Side-chain changes in a nanobody against ADP-ribose pyrophosphatase

The target was ADP-ribose pyrophosphatase from Gammaproteobacteria. Its site consisted of strands bearing both charged and hydrophobic side chains, together with neighboring loops.

Target sequence: MRKTLQKTFSQSDVNILSEKTCYSGFLKIKQFQLKCRLFQGGWSEVFTRELVLRTPGVGVLLYDSKLDKLLMIEQFRIGCLQDDQNGPWALELVAGLIEDGEGSADVARREAEEEAGITLNRLISVCEYYNSPGASSEKLSIYCALIDLSNIEEGIFGLASEAENIRSIIIDRSTAEAAVQSGQINNAMSIIAIQWLALNLHELQHDQ

Starting nanobody: EVQLVESGGGLVQAGGSLRLSCVASGITLSTYYVAWYRQPPGNERDWVATILYDATFYADSVKGRFTVSRDNAKNTLYLQMNSLEPEDTATYYCWDGFKDIWGQGTLVTVSS

Modelled complex:
């Protein structure tokens, strides 16, 4: 019987033999040759893994607890280009990458201004998670910000110099929950945030 | 100008120690992915040690003897080399693995 959740192996059970750059453009792809400890004992044969190297990222769920509404964004995502019922424009949280020397909360505030035109105050920490640990180092932080949407209009945002074209969208929280169920909202960060909100709704609405 | 400059190499007897430094100028050294490589005379460049985010990894041949570290305030990557062996003789290179920028190298010679 397990008393606590405990993993068998740690970083000391990995042996890196070589590393090299496979591609260095917008994406950074590294290749490793390595060995790992085996659960049945001993070490594995040498094997190869590729890693897409990403800076950490942050997303912020923008929630008006009085109106029970969310502000989300819509933008083109190359990862959704293929035969998807919902097409390659995704409904997402306000989000961005954490550059060297930045804190995650500061990025959340900056991205909210850039992508939605909103100044944030208090941030509530939702979670951190690895987005695709089988192939990517991307680790994401999610915040929730309580905002006032009563005088906010939907708009167009983004940096033309970076080919960013972003539409802000104000929707009912219940509509967002239904969109998660139907697959219209189909990215992990948004799904996690909207479901977290549903689990914490009582507390957030009573904090008025 | 953007560059990485290694220093601290030299001649040392087997069993001795050296500390290598790599100072970045014109750019902030990556806080996510930096490494040391070495090129023994007449051989290809071999991986030595990496800092990946907050984790450190070492080649088998240097584990327990070498320590990689960095000082972000000084924009500097370090390699502390202890218990040096003649097989450690090489030109040591600093690498910003995220920005894909190499230093010019510093020669370490370990005499028997």
């Amino acid at each position: 019987m397990r008393k606590t959740l405990q993993k068998t192996f740690s970083q000391s059970d990995v042996n890196i033999l070589s590393e090299k750059t496979c591609y260095s453009g917008f994406l950074k792809i590294k290749q490793f040759q390595l060995k790992c400890r085996l659960f049945q004992g001993g070490w594995s044969e040498v094997f190869t893994r590729e890693l897409v190297l990403r800076t950490p990222g942050v997303g912020v769920l923008l929630y008006d607890s009085k109106l029970d509404k969310l502000l989300m964004i819509e933008q083109f995502r190359i990862g959704c280009l293929q035969d998807d019922q919902n097409g390659p424009w995704a409904l997402e949280l306000v989000a961005g990458l954490i550059e060297d020397g930045e804190g995650s909360a500061d990025v959340a505030r900056r991205e909210a201004e850039e992508e939605a035109g909103i100044t944030l105050n208090r941030l509530i920490s939702v979670c951190e998670y690895y987005n695709s640990p089988g192939a990517s180092s991307e680790k994401l932080s999610i915040y929730c910000a309580l905002i006032d949407l009563s005088n906010i209009e939907e708009g167009i945002f983004g940096l033309a110099s970076e080919a960013e074209n972003i539409r802000s969208i104000i929707i009912d929280r219940s509509t967002a929950e239904a969109a998660v169920q139907s697959g219209q909202i189909n990215n992990a960060m948004s799904i996690i945030a909207i479901q977290w909100l549903a689990l914490n709704l009582h507390e957030l609405q009573h904090d008025q | 100008e953007v560059q990485l400059v290694e220093s601290g190499g030299g001649l040392v007897q087997a069993g001795g120690s050296l500390r290598l430094s790599c100072v970045a100028s014109g750019i902030t050294l990556s806080t996510y992915y930096v490494a040391w490589y070495r090129q023994p005379p007449g051989n290809e460049r071999d991986w030595v040690a990496t800092i990946l985010y907050d984790a450190t990894f070492y080649a088998d041949s240097v584990k327990g003897r070498f320590t990689v570290s960095r000082d972000n305030a000084k924009n500097t990557l370090y390699l502390q080399m202890n218990s040096l062996e003649p097989e450690d003789t090489a030109t040591y290179y600093c690498w910003d693995g995220f920005k894909d920028i190499w230093g010019q190298g510093t020669l370490v010679t370990v005499s028997s």

Numbering is sequential along each chain and follows no antibody scheme. All structures were predicted, and each effect reflects a computed assessment of the interface rather than a measurement. Every trial changed the parent sequence, meaning the best nanobody up to that point.

1. The combination p.Ser30Arg/p.Thr31Asp/p.Tyr32Asn was predicted to be severely damaging. The variant could not be placed reliably. In the parent's CDR1, Thr31 hydrogen-bonded to target Asp100 and Tyr32 lay against target Thr55 and Pro56, so charge repulsion and loss of the ring were plausible causes.

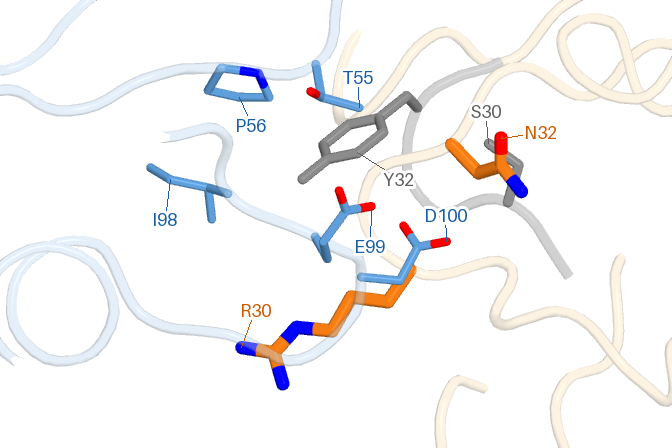
Changes p.Tyr32Asn/p.Ser30Arg overlaid on the parent pose near target Thr55, Pro56 and Asp100, with old side chains gray, new ones orange and target residues blue. The close-ups each come from a single predicted structure, whose polar contacts are dashed; some don't hold up in repeat predictions, and the text doesn't count them.

2. With p.Thr31Lys/p.Leu52Phe/p.Gly97Tyr/p.Phe98Gly, the modelled interaction got stronger, and this became the parent sequence. Where Leu52 had grazed the surface, Phe52 covered target Leu51, Leu53 and Ser137. In CDR3, Tyr97 took over Phe98's packing against target Leu53 and Thr55. Better hydrophobic coverage may have outweighed the loss of several hydrogen bonds, including Thr31's.

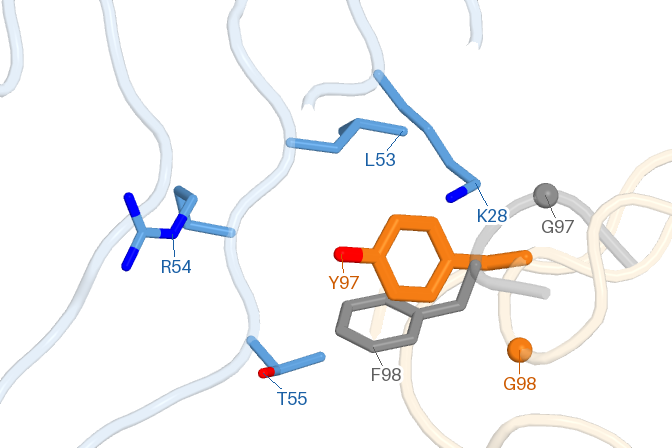
Changes p.Gly97Tyr/p.Phe98Gly near target Lys28, Leu53 and Thr55, with the old binder overlaid on the new pose.

3. The single change p.Tyr97Met was computed to be favorable and was carried forward. Methionine kept contact with target Leu53 and Thr55 while exchanging target Lys28 for Arg54, and binder Trp95 now also reached that leucine. A flexible chain perhaps fitted better than a rigid ring.

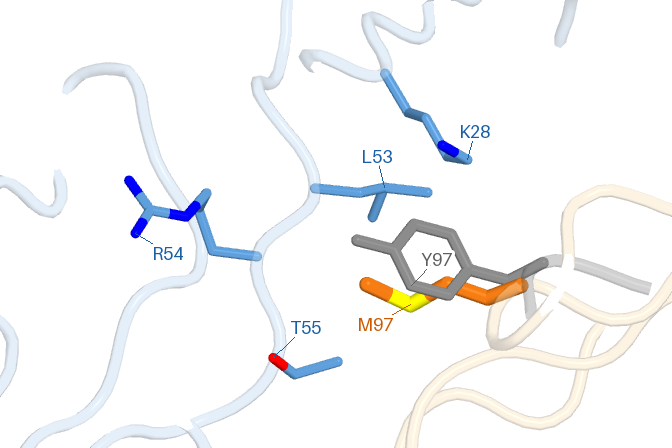
Change p.Tyr97Met beside target Lys28, Leu53, Arg54 and Thr55.

4. The p.Ala55Tyr variant was expected to be a much weaker binder. Ala55, in CDR2, had only brushed target Gln11. Tyrosine may have been too bulky, but no dependable pose emerged, and the contacts left the result unexplained.

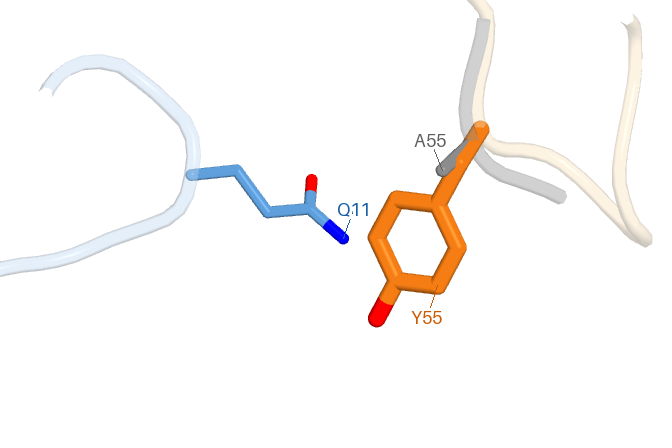
Change p.Ala55Tyr overlaid on the parent pose near target Gln11.

5. Introducing p.Lys31Ser/p.Tyr33Phe/p.Met97Gly was computed to be highly unfavorable, and the pose became uncertain. The changes removed both the Tyr33 hydroxyl that bonded to target Glu19 and the methionine lying along target Leu53 to Thr55. Either loss could have mattered.

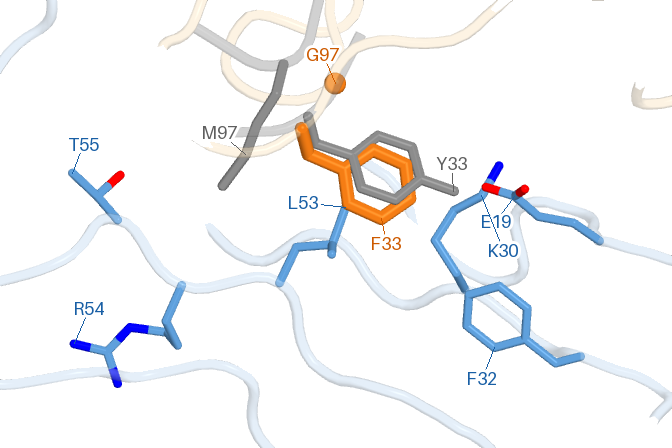
Changes p.Tyr33Phe/p.Met97Gly with target Glu19, Lys30, Leu53 and Thr55.

6. On its own, p.Tyr33Lys made the modelled interaction far weaker. No reliable placement was found. Although lysine could in principle pair with target Glu19, it lacked the ring that had rested on target Lys30 and Leu53, and the target's lysine may have repelled it.

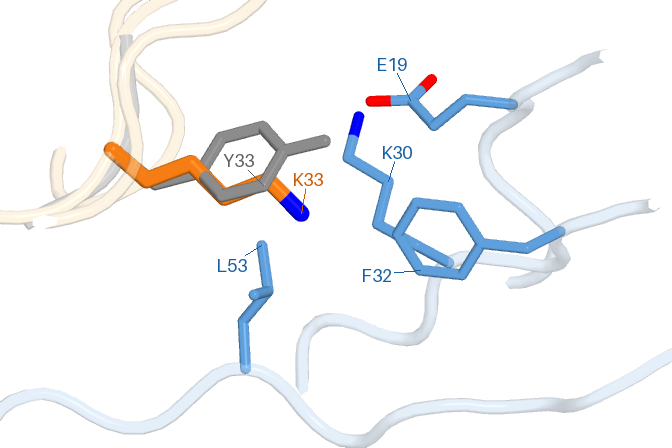
Change p.Tyr33Lys overlaid on the parent pose near target Glu19, Lys30 and Leu53.

7. The set p.Thr28Ser/p.Tyr53Phe/p.Met97Asp was predicted to be damaging. Phe53 settled against target Pro56, but Ser28 largely lost contact with target Asp100, and Asp97 gave up methionine's packing along target Leu53 to Thr55. The losses apparently exceeded the gain.

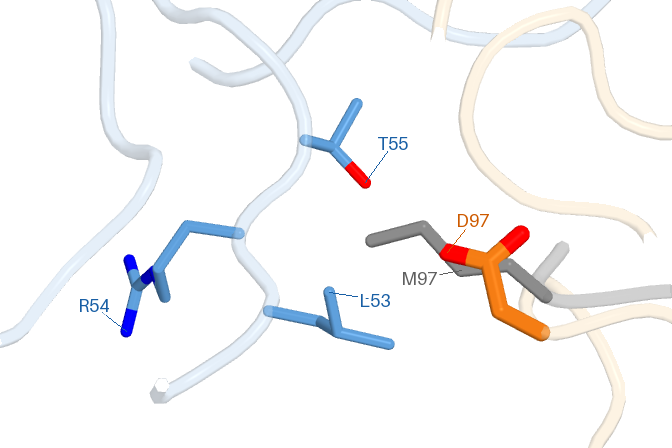
Change p.Met97Asp beside target Leu53, Arg54 and Thr55.

8. A weaker binder was expected from p.Ala55Leu/p.Phe57Thr/p.Tyr58Phe. Within CDR2, Leu55 gained contact with target Gln11, Thr57 still met target Ile16, and Phe58 stayed peripheral. Threonine may have covered the isoleucine less well than phenylalanine, though the contacts offered no clear explanation.

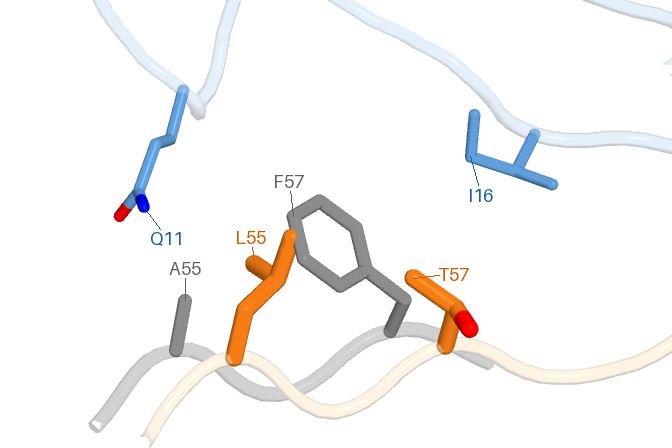
Changes p.Phe57Thr/p.Ala55Leu with target Gln11 and Ile16.

9. The modelled interaction got much weaker with p.Tyr33Phe/p.Phe52Leu/p.Met97Gly, leaving no trustworthy pose. This trial repeated two changes from trial 5 and also removed the ring covering target Leu51 and Leu53, so the individual effects could not be separated.

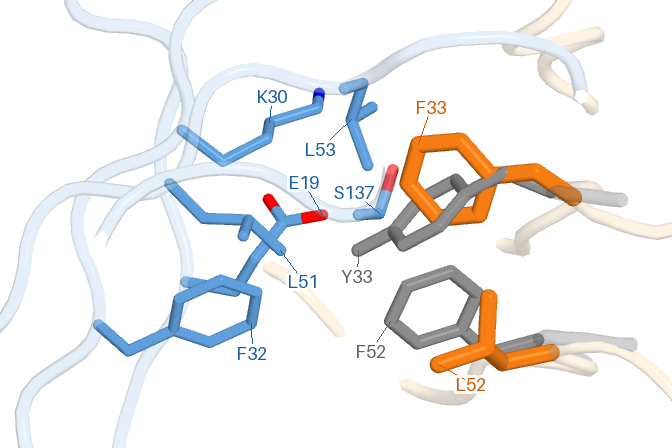
Changes p.Tyr33Phe/p.Phe52Leu overlaid on the parent pose near target Glu19, Leu51 and Leu53.

10. Together, p.Thr28Asn/p.Tyr32Leu/p.Tyr33Gln/p.Phe52Tyr were computed to be strongly unfavorable. The binder's position was unresolved. CDR1 lost two packing rings, while position 52 acquired a hydroxyl where phenylalanine had faced the target's leucines. Both alterations could have impaired nonpolar contact.

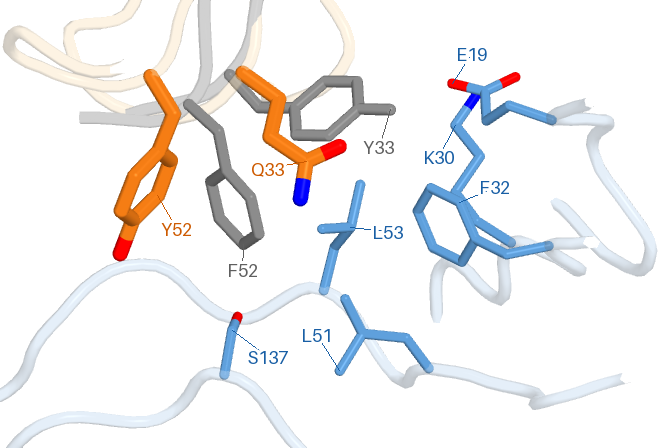
Changes p.Tyr33Gln/p.Phe52Tyr overlaid on the parent pose near target Glu19, Leu51 and Leu53.

11. Tested alone, p.Tyr33Phe was predicted to be severely damaging, and the complex could not be modelled confidently. Phenylalanine differs from tyrosine only by the hydroxyl, so this trial implicated the hydrogen bond to target Glu19. Its loss may have sufficed to explain trials 5 and 9.

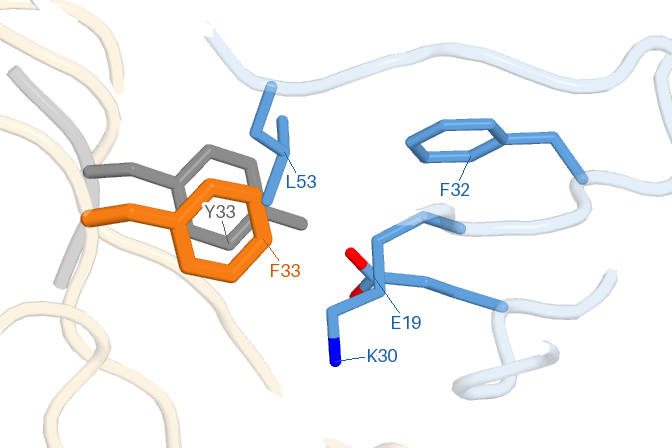
Change p.Tyr33Phe among target Glu19, Lys30, Phe32 and Leu53.

12. The p.Tyr33Phe/p.Phe57Trp/p.Met97Leu/p.Asp100Asn variant was expected to be a far weaker binder and had no dependable pose. In the parent, binder Asp100 had bonded to target Ser24 and leaned on target Lys28. Since Phe33 alone could account for the outcome, little could be inferred about the other changes.

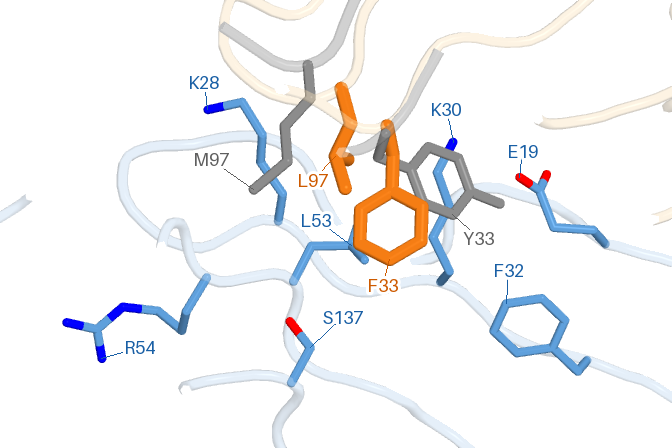
Changes p.Met97Leu/p.Tyr33Phe overlaid on the parent pose near target Glu19, Lys28 and Leu53.

13. The combination p.Tyr32Trp/p.Trp95Glu/p.Met97Asp was predicted to be advantageous and became the parent sequence. The larger Trp32 ring retained target Thr55 and Pro56 and extended to target Ile98. Glu95 traded aromatic packing for a salt bridge with target Lys30 and a hydrogen bond to target Thr21, while binder Thr50 regained a bond to target Glu19. These gains presumably offset Asp97's scant contact, although no change was isolated.

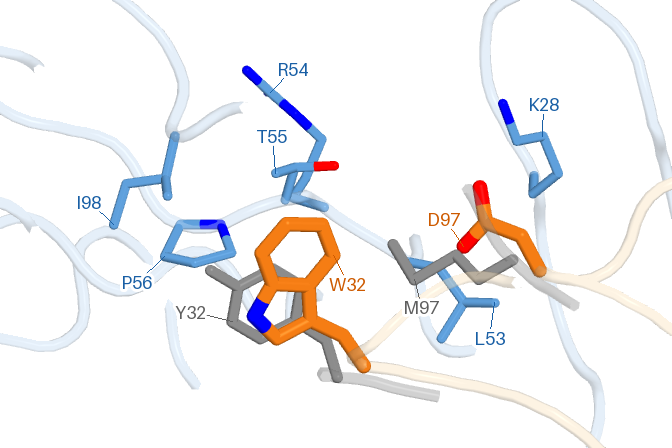
Changes p.Tyr32Trp/p.Met97Asp with target Leu53, Thr55, Pro56 and Ile98.

14. After p.Trp32Tyr/p.Glu95Trp/p.Asp97Gly/p.Lys99Ser, the modelled interaction was far weaker. The contact with target Ile98 and the salt bridge to target Lys30 disappeared, and Ser99 lost lysine's packing against target Lys28. Tyr32 and Trp95 had served earlier parents, suggesting that they needed support from the CDR3 side chains trimmed here.

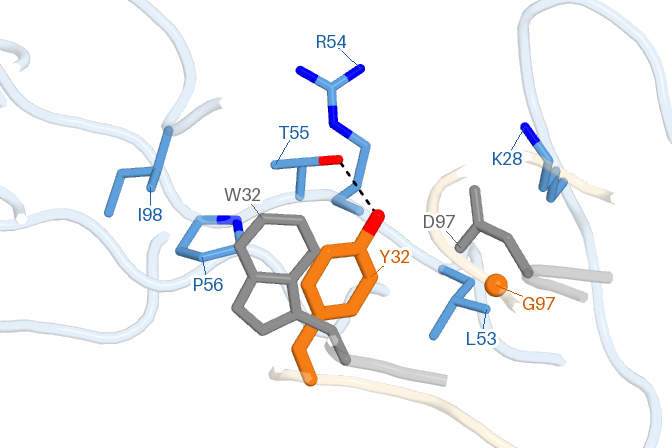
Changes p.Trp32Tyr/p.Asp97Gly with target Lys28, Thr55, Pro56 and Ile98.

15. The change p.Tyr33His was predicted to be tolerated, with about the same result as the parent sequence, which kept tyrosine. Histidine preserved both the hydrogen bond to target Glu19 and the packing against target Lys30 and Leu53. Position 33 therefore appeared to need a ring able to donate a hydrogen bond, which phenylalanine, lysine and glutamine lacked.

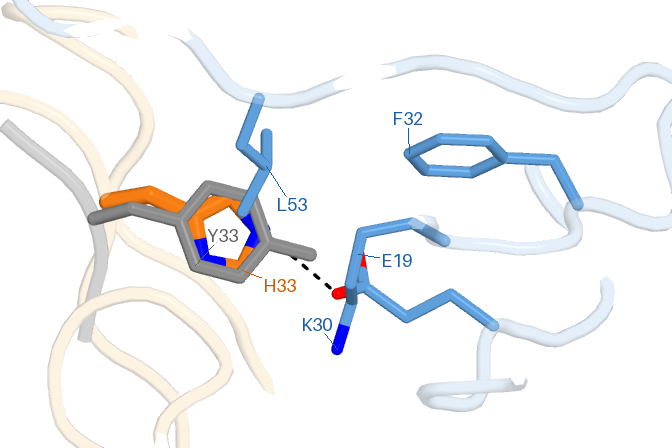
Change p.Tyr33His among target Glu19, Lys30, Phe32 and Leu53.

16. The set p.Thr50Asp/p.Tyr53Leu/p.Glu95Val/p.Lys99Arg was computed to be very unfavorable, with no reliable placement. Valine could not reproduce Glu95's bonds to target Thr21 and Lys30, and Asp50 put a negative charge where threonine had bonded to target Glu19. Either mismatch may have contributed.

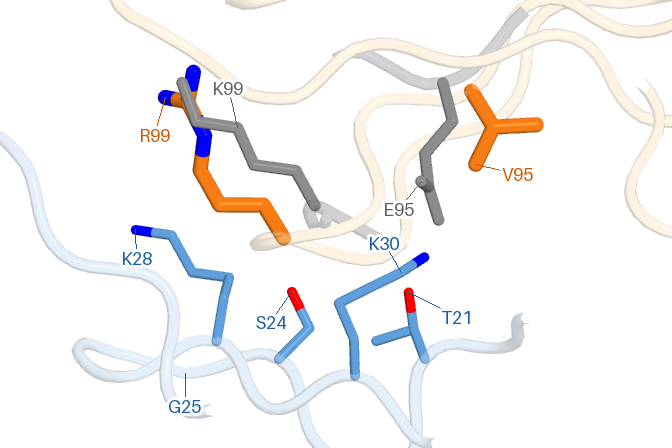
Changes p.Lys99Arg/p.Glu95Val overlaid on the parent pose near target Thr21, Lys28 and Lys30.

17. A much weaker binder was expected from p.Tyr33Phe/p.Tyr53Trp/p.Asp97Gly. Trp53 still met target Pro56, and Phe33 remained packed but formed no hydrogen bond to target Glu19, consistent with trial 11. Elsewhere, Trp32 lost target Ile98 and Phe52 lost target Leu53.

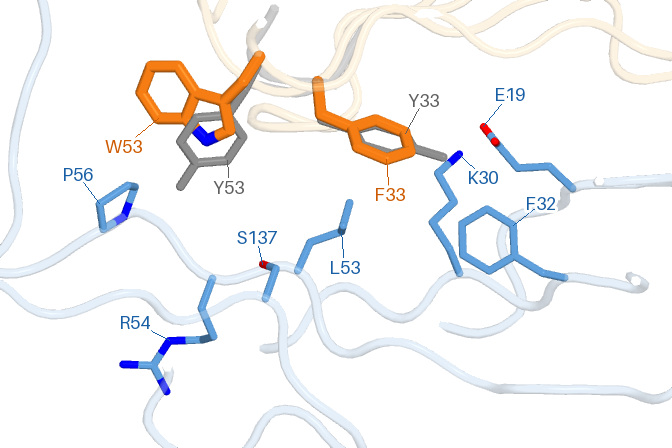
Changes p.Tyr33Phe/p.Tyr53Trp with target Glu19, Lys30, Leu53 and Pro56.

18. The single change p.Lys31Asp was computed to be unfavorable. Lysine had only skimmed target Asp100 and Gly101, whereas the new residue hydrogen-bonded to both. However, its carboxylate lay close to that of target Asp100, and repulsion probably outweighed the added bonds.

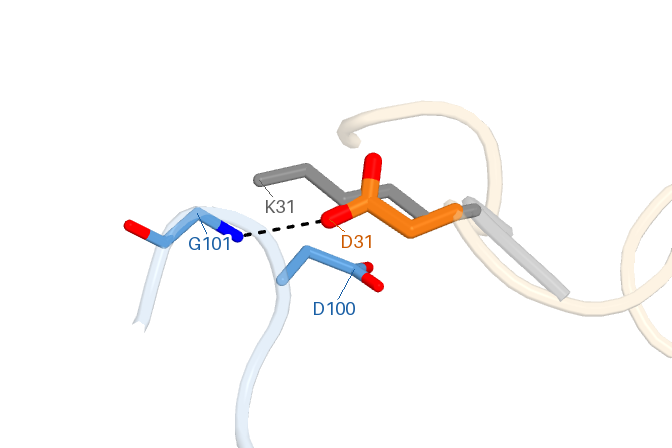
Change p.Lys31Asp beside target Asp100 and Gly101.

The best design came from trial 13 and carried p.Thr31Lys/p.Tyr32Trp/p.Leu52Phe/p.Trp95Glu/p.Gly97Asp/p.Phe98Gly relative to the start. Its interface was confidently predicted, and it was expected to be a far stronger binder than the starting nanobody.

Final sequence: EVQLVESGGGLVQAGGSLRLSCVASGITLSKWYVAWYRQPPGNERDWVATIFYDATFYADSVKGRFTVSRDNAKNTLYLQMNSLEPEDTATYYCEDDGKDIWGQGTLVTVSS

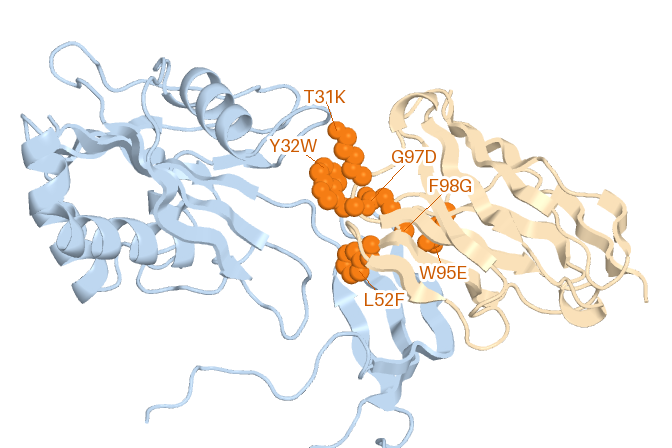
The final complex, with the target pale blue, the binder pale orange and side chains differing from the start as orange spheres.

The predictions most clearly favored a hydrogen-bonding ring, tyrosine or histidine, at binder position 33, facing target Glu19 alongside binder Thr50. Combined changes supported large aromatics at position 32, over target Thr55, Pro56 and Ile98, and at 52, over target Leu51 and Leu53, plus glutamate at 95 opposite target Lys30. At position 97, methionine was preferred to tyrosine, while aspartate was accommodated together with Trp32 and Glu95. Unchanged residues completed the modelled interface, including Phe57 on target Ile16, Lys99 on target Lys28 and, from the framework, Tyr37 on target Lys30, Trp47 along target Ile16 to Glu19, and Asp60 and Lys63 on target Asn15. The predictions argued against phenylalanine or lysine at binder position 33, tyrosine at 55 and aspartate at 31. Returning 97 to glycine was also suspect, although it was never tested alone.